# Fitting a minibinder to NifU, substitution by substitution

A methionine sits at the start of a helix on the nitrogen fixation protein NifU from Nitrospinota, offering a flexible, greasy side chain in a neighbourhood rich in charged residues. It belongs to the site addressed here by a helical, 94-residue minibinder.

Target sequence: MSVAEEKFSTKFEEAATKPKHRGAFYQEDATEKGMALVEAKFKDMKLYWLVDVVEGRVYSAKFFAYGGKVSVGICEQLCSMVKGLTIDEACSLLGADVERALRDDPEEPAVPESKKTAFGNVPELLKIIKEKYPEAQAVAQATASIKGSGAGKPKSTRELTMQEQAWLDLDEADQIKQVELVLDEKVRPALMSDGGNIQVLEVVDGERVLVQYQGACGSCGSSLGATLSFIERTLRQDVYSDLQVVPNM

Starting binder: MKFRDLSREEQRAFWLFMYQRFRPDLRRNPDLLYTMLKFAGAIDRGASDDELQEYFETIAEMIREESGDDDVTFENLYPQFLRWYARRRRRRNQ

Structure prediction before any mutation:
């Protein structure tokens, strides 16, 4: 009953008094981002997680807790820890994992002994998240489906750099946007000064960029060929070394 | 501790961690995605510590602007990365 038995770690005090994740998400927040909203309520604690359904990865997490300092500190730390985890990873967390993360010193408990059992609420909240995620995922996929998914591309057997692997992981829509950025910065200014422009029609297999050239000098085959070679070298340098530019003649 | 203080192997792993973590922001912001891909290229070619650190800071700032999350900093990401990295290494050692 001494004052010493009510000692909280500095990390716990900060989480409980200056939470950064307090609040809620609503279905329109999830819909706007094309994500799943997963809610869980247990006792005085309520979680609101936005989950990116491509990998089932927690993008953002908020909570309300009205059972006092201990509930706020636990929910704040839990929400902080789960960002970037998959649902499976997040739901495998234990109350002890949350408590340990709140310790200033690994050998010193984050909360008094009398408050330790509150961390048992963590697995109860996570059970509910795990139960609700499949339905939330299905809703999010139905709302966001059909939007330009990149078909699985054949994978080369050669060893790819990180940059190359990431490029090939993109869907076609994102690949086109990357090509457009490079064209806008490094190609189109020169083309427009000569009265020309270029349109990207599609990117096939992450390797072939189909283009339509538009310009006054388009009837000169050698001039067009030089222009396409310039574009191809630029894209190979800035985007992906194996890109080929294919004119739509 | 800063991103530049990580080993080359850890820098590659940290890049993948960030790519996975912030994939939704990358999908919504093509300039951020472009910069993230160039960062991968800088790591691939062994760019200087200063260049790599500048890439990280630029990307973190862009993510803060895109997401509105002011806590996207190396200090806050590094503990998340360590947990992710430990889990990844356990799978590799099985």
């Amino acid at each position: 009953m001494s004052v010493a038995e009510e000692k909280f770690s500095t990390k716990f005090e900060e989480a409980a008094t200056k939470p950064k994740h307090r609040g809620a998400f609503y279905q329109e927040d999830a819909t706007e981002k094309g994500m799943a909203l997963v809610e869980a309520k247990f006792k005085d604690m309520k979680l609101y997680w936005l989950v990116d359904v491509v990998e089932g990865r927690v993008y953002s997490a908020k909570f309300f807790a009205y059972g006092g300092k201990v509930s706020v500190g636990i929910c704040e730390q839990l929400c902080s820890m789960v960002k970037g985890l998959t649902i499976d990873e997040a739901c495998s967390l234990l109350g002890a994992d949350v408590e340990r993360a709140l310790r200033d010193d690994p050998e010193e408990p984050a909360v008094p002994e009398s408050k330790k059992t509150a961390f048992g609420n963590v697995p109860e909240l996570l059970k509910i998240i795990k139960e609700k995620y499949p339905e939330a995922q299905a809703v999010a996929q139905a709302t966001a489906s059909i939007k330009g998914s990149g078909a699985g591309k054949p994978k080369s057997t050669r060893e790819l750099t990180m940059q190359e692997q990431a490029w090939l992981d993109l869907d076609e829509a994102d690949q086109i946007k990357q090509v457009e950025l490079v064209l806008d910065e490094k190609v189109r200014p020169a083309l427009m000064s000569d009265g020309g422009n270029i349109q990207v029609l599609e990117v096939v297999d992450g390797e072939r960029v189909l283009v339509q050239y538009q310009g006054a000098c388009g009837s000169c085959g050698s001039s067009l060929g030089a222009t396409l070679s310039f574009i191809e070298r630029t894209l190979r340098q800035d985007v992906y070394s194996d890109l080929q530019v294919v004119p739509n003649m | 501790m800063k991103f530049r203080d990580l080993s080359r192997e850890e820098q590659r792993a940290f890049w993948l961690f960030m790519y996975q973590r912030f994939r939704p922001d990358l999908r919504r912001n093509p300039d951020l995605l472009y910069t993230m891909l160039k960062f991968a290229g800088a790591i691939d070619r062994g760019a200087s510590d200063d260049e790599l650190q500048e890439y990280f800071e630029t990307i973190a700032e862009m993510i803060r602007e895109e997401s509105g999350d002011d806590d996207v900093t190396f200090e806050n990401l590094y503990p998340q990365f360590l947990r992710w990295y430990a889990r990844r290494r356990r799978r590799r050692n099985q």

Every structure here, and every gain, loss or tie, is a computational estimate rather than a measurement. Each mutant is built on the running best, initially the starting binder, and compared with it. All substitutions are in the binder.

## 1. A40S

Is A40S a predicted improvement or a regression?

Result: A large predicted regression. A40, in binder helix 2, rests against that methionine, the target's M162, and its neighbour Q163. With serine, the model cannot place the binder reliably. A hydroxyl may be hard to accommodate in this close fit, though there are no new contacts to confirm that.

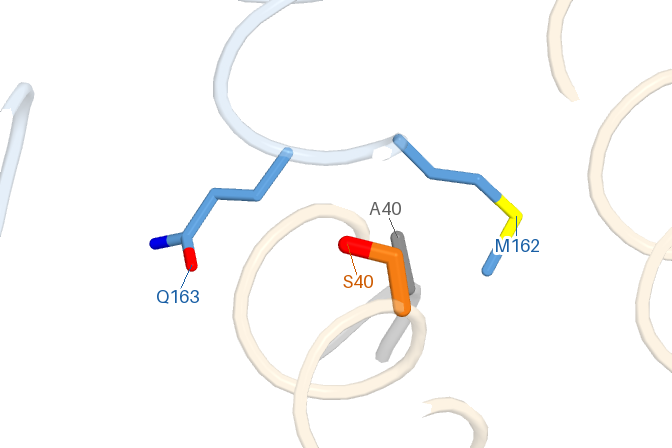
A40S beside target M162 and Q163, with the old side chain in gray, the new one in orange and target residues in blue. Dashes in these pictures mark polar contacts in a single prediction; the text follows the consensus of the predictions, so the two can differ.

## 2. D44S

Is the D44S version expected to be a better binder than the running best?

Result: No, it is predicted to be far poorer. D44, also in helix 2, hydrogen-bonds to target T161 and to the backbone of M162 and Q163. Serine only grazes T161 and M162. Aspartate is well suited to capping the exposed backbone at the start of a helix, and serine probably lacks the reach and charge to do so here.

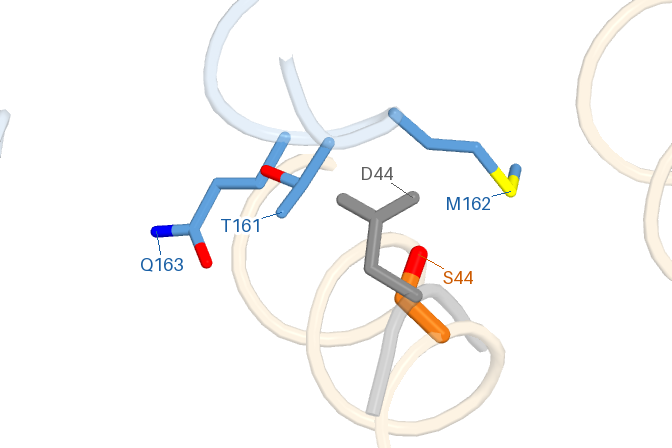
D44S with target T161, M162 and Q163.

## 3. R83W

Does R83W leave predicted binding better or worse?

Result: Neither; it looks about equal. R83, in binder helix 4, has no consistent partner, whereas tryptophan lies against target M81, L85, L93 and D97. Salt bridges also appear from binder R23 to target E55 and from binder K38 to target D238. The contacts do not explain why these additions bring no gain.

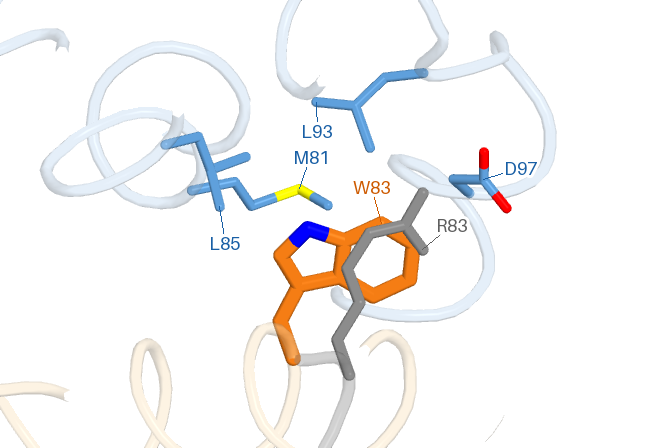
R83W with target M81, L85, L93 and D97.

## 4. P30F

Which better describes P30F in the model: a stronger binder or a weaker one?

Result: A much weaker one, by prediction. P30, in binder helix 2, nestles against target K177 and makes a backbone hydrogen bond to Q178. The mutant yields no trustworthy bound arrangement. Phenylalanine may be too bulky, or proline may be needed to shape this part of the helix.

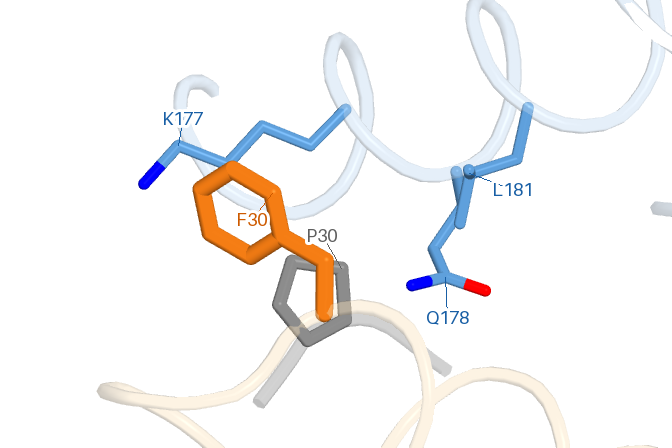
P30F with target K177, Q178 and L181.

## 5. Y19R+L33E

Is Y19R+L33E a step forward or back for predicted binding?

Result: A predicted step back. In binder helix 1, Y19 hydrogen-bonds to target D169; arginine makes that a salt bridge and also engages A166. In helix 2, L33 touches target L170, D174 and Q178, and glutamate loses the D174 contact. Binder R23 moves from target D174 to D52 and V54, while binder R27 loses D52. An acid near D174 could be unfavorable, but neither substitution is tested alone.

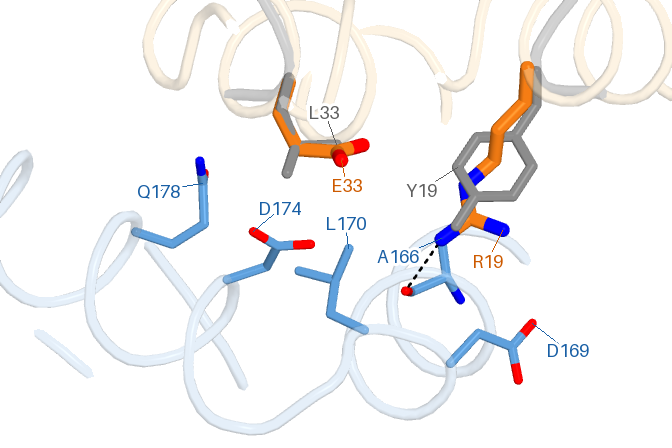
Y19R+L33E with target A166, D169, L170, D174 and Q178.

## 6. D44E

Does the model make D44E a better binder than the running best?

Result: No, it is predicted to be poorer. Glutamate keeps the charge and still leans on target T161 and M162, but aspartate's hydrogen bonds are gone. Taken with D44S, this suggests the position needs a carboxylate at just the right distance from the binder's backbone.

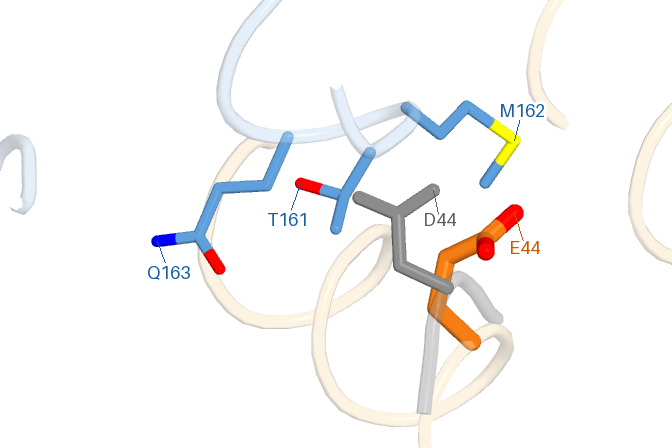
D44E with target T161, M162 and Q163.

## 7. D31R

Is binding expected to be better or worse with D31R?

Result: Better, by prediction. D31, in binder helix 2, only brushes target L181, while arginine forms a salt bridge with E185. Binder R23 also switches from target D174 to D169. A long, positive side chain plausibly suits this acidic stretch better than a short, negative one. D31R joins the running best.

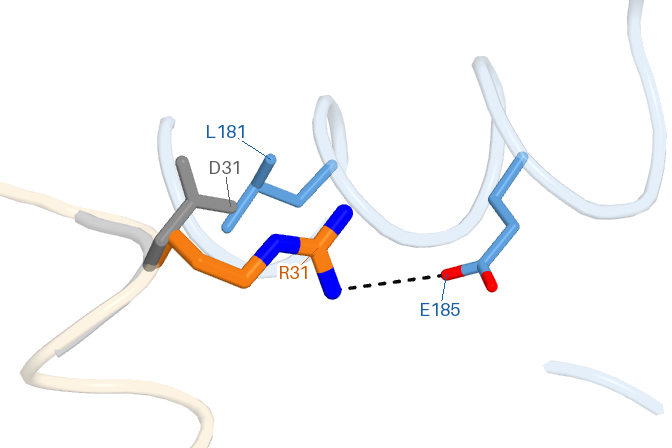
D31R with target L181 and E185.

## 8. D25E

Is D25E predicted to be stronger or weaker than the running best?

Result: Neither; predicted binding is equivalent. At this helix 1 position, both acids touch and hydrogen-bond to Y59 on a target strand. Binder P24 and R27 lose their contacts with target D52 at no apparent net cost. Unlike position 44, this one tolerates the extra length.

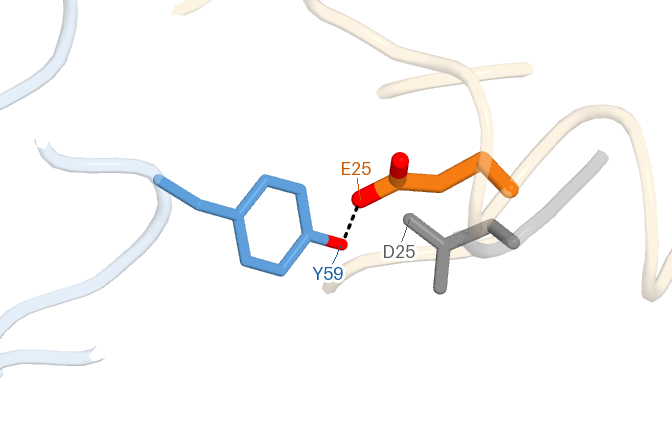
D25E with target Y59.

## 9. Y34Q

Does Y34Q count as a computed improvement or a regression?

Result: Neither; it is predicted to perform on par. Y34, in binder helix 2, touches target V182 and makes a backbone hydrogen bond to Q178. Glutamine rests against L181 instead. Binder L37 gains a backbone hydrogen bond to target Q163, and binder K38 loses one to the backbone of target D238. The aromatic ring appears dispensable.

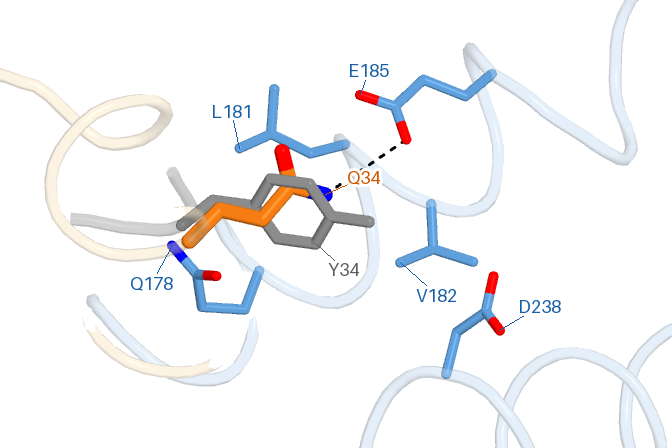
Y34Q with target Q178, L181, V182, E185 and D238.

## 10. Q20M

Should we expect Q20M to bind better than the running best?

Result: No, the prediction is a poorer binder. Q20, in binder helix 1, lies against target R57, while methionine contacts E55. Nearby, binder P24 and R27 trade target D52 for K33 and D171, respectively. Binder L33 loses target D174, and binder Q80 gains target G84. Methionine may be a poor match for such charged surroundings, but the shuffle leaves the cause uncertain.

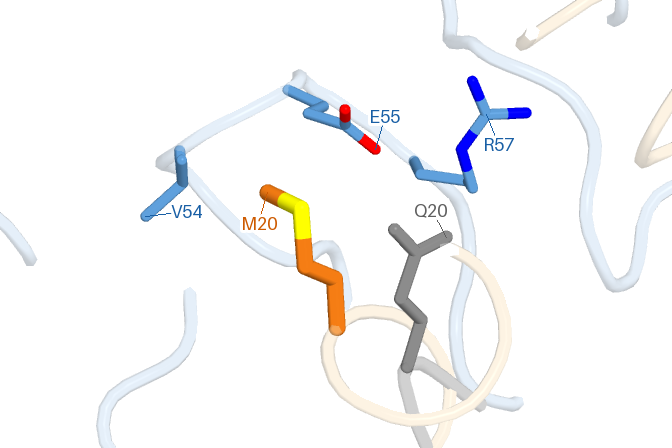
Q20M with target V54, E55 and R57.

## 11. L33S+Q80N

Does L33S+Q80N help or hurt modelled binding?

Result: Neither; it looks about equal in the model. Serine gives up leucine's packing and hydrogen-bonds to target Q178, while binder P30 and Y34 lose their backbone bonds to that residue. In helix 4, Q80 only skims target S80 and K83, whereas asparagine bonds to the backbone of S80. Binder R23 also gains a bond to target D169's backbone, and binder L37 reaches target W167. Gains and losses may simply cancel.

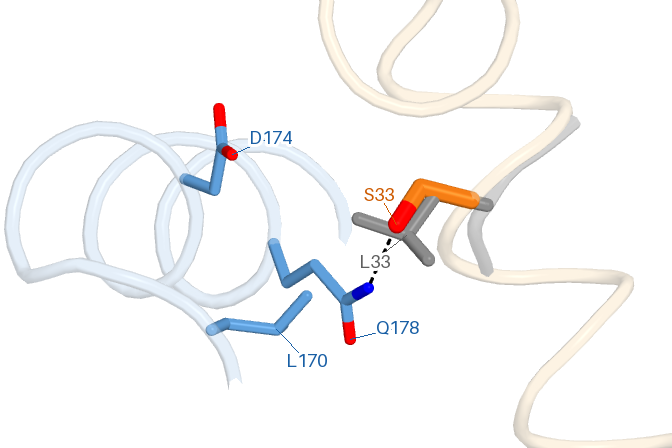
L33S with target L170, D174 and Q178.

## 12. R23A

Is R23A modelled as a stronger binder or a weaker one?

Result: A weaker one, in the model. R23, in binder helix 1, forms a salt bridge with target D169, while alanine makes no lasting contact. Binder Y19 also loses its hydrogen bond to D169, and binder L33 loses target D174. The arginine probably both complements this acidic patch and steadies its neighbours.

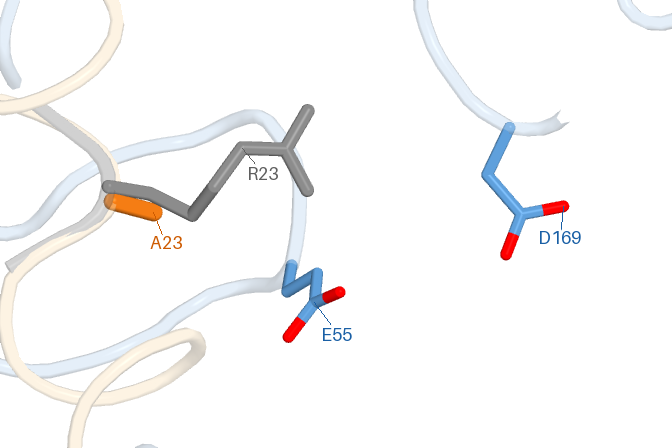
R23A with target E55 and D169.

## 13. Q20Y+P24R

For predicted binding, is Q20Y+P24R an advance or a setback?

Result: Neither; it is computed to be on par. In helix 1, tyrosine contacts target E55 where glutamine met R57. P24 sits against target M35, D52 and Y59; arginine keeps M35 and hydrogen-bonds to the backbone of target G34. Binder R27 moves from target D52 to D174, which binder L33 no longer touches. Since Q20M also loses R57 and D52, those losses alone seem insufficient to explain its decline.

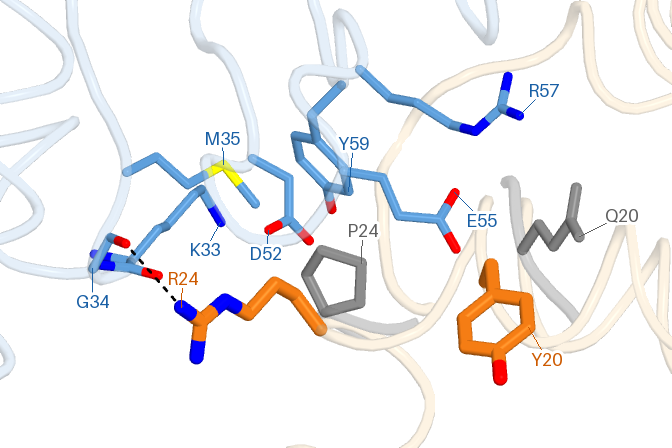
Q20Y+P24R with target K33, G34, M35, D52, E55, R57 and Y59.

## 14. R91Y

Is R91Y expected to outperform the running best?

Result: No, it is predicted to bind less well. R91, in binder helix 4, forms a salt bridge with target E89, and tyrosine finds no regular partner. Binder D69 also loses its bridge to target K83, and binder R23 returns from target D169 to D174. Losing the charge pair with E89 is a likely contributor.

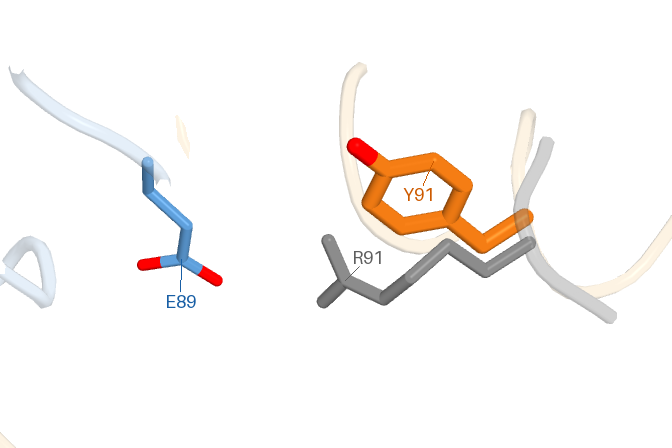
R91Y with target E89.

## 15. R12E+R87F

Does R12E+R87F leave computed binding better or worse?

Result: Better, as computed. In helix 1, R12 touches target M162, while glutamate has no persistent contact. In helix 4, R87 lies against target E89, and phenylalanine keeps that contact and adds L85. The gain comes despite losing binder Y34's backbone bond to target Q178 and the salt bridges from binder D69 and D71 to target K83 and K20. An aromatic ring against leucine is a plausible benefit, but neither substitution is isolated. Both join D31R in the running best.

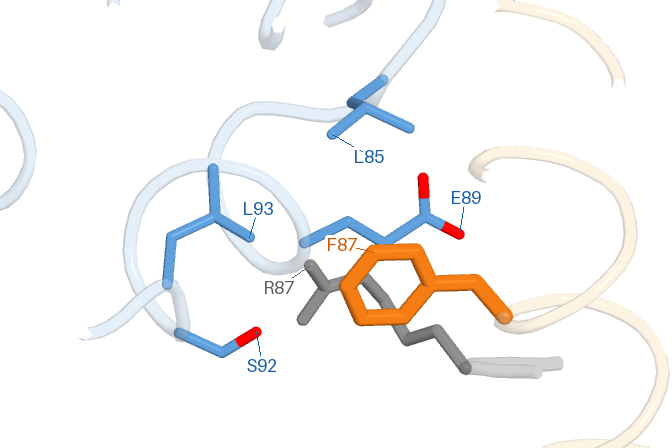
R87F with target L85, E89, S92 and L93.

## 16. R21L+R91L

Does the model see R21L+R91L as stronger or weaker?

Result: It predicts a weaker binder. R21, in binder helix 1, sits close to the like-charged target K83 but hydrogen-bonds to the backbone of target Y59. Leucine makes only glancing contact there. At position 91, leucine touches target E89 without a salt bridge. Binder Y34 regains its backbone bond to target Q178. The result fits R91Y, although either arginine, or both, could account for it.

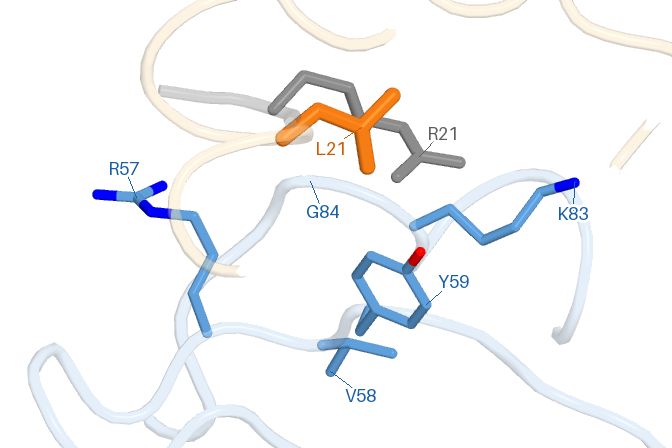
R21L with target R57, V58, Y59, K83 and G84.

## What this target wants

The best design overall carries R12E+D31R+R87F. It is predicted to bind better than the start, with a confidently modelled interface.

Final binder: MKFRDLSREEQEAFWLFMYQRFRPDLRRNPRLLYTMLKFAGAIDRGASDDELQEYFETIAEMIREESGDDDVTFENLYPQFLRWYAFRRRRRNQ

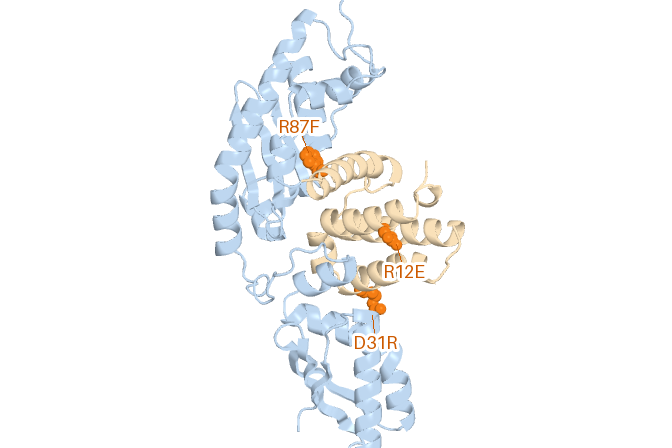
The final complex, with the target in pale blue, the binder in pale orange and side chains that differ from the start as orange spheres.

Around target M162, the predictions favor nonpolar and aromatic cover, supplied in the final model by binder W15, L16, Y19 and L37. They also favor keeping binder A40, D44 and P30. Replacing these produces the largest predicted losses, although A40 and D44 are not among the final model's contacts.

Opposite the target's acids, the predictions favor arginine: binder R23 for D52, E55 and D169, and binder R91 for E89. Arginine is also preferred to aspartate at binder position 31, though in the final model it is binder Y34 and K38 that engage target E185. Binder F87 against target L85 is favored only as tested, together with E12.

Binder positions 25, 34 and 83 accept the alternatives tried. The predictions argue against serine at 40, bulk at 30, serine or glutamate at 44, methionine at 20, and removing the positive charge at 23 or 91.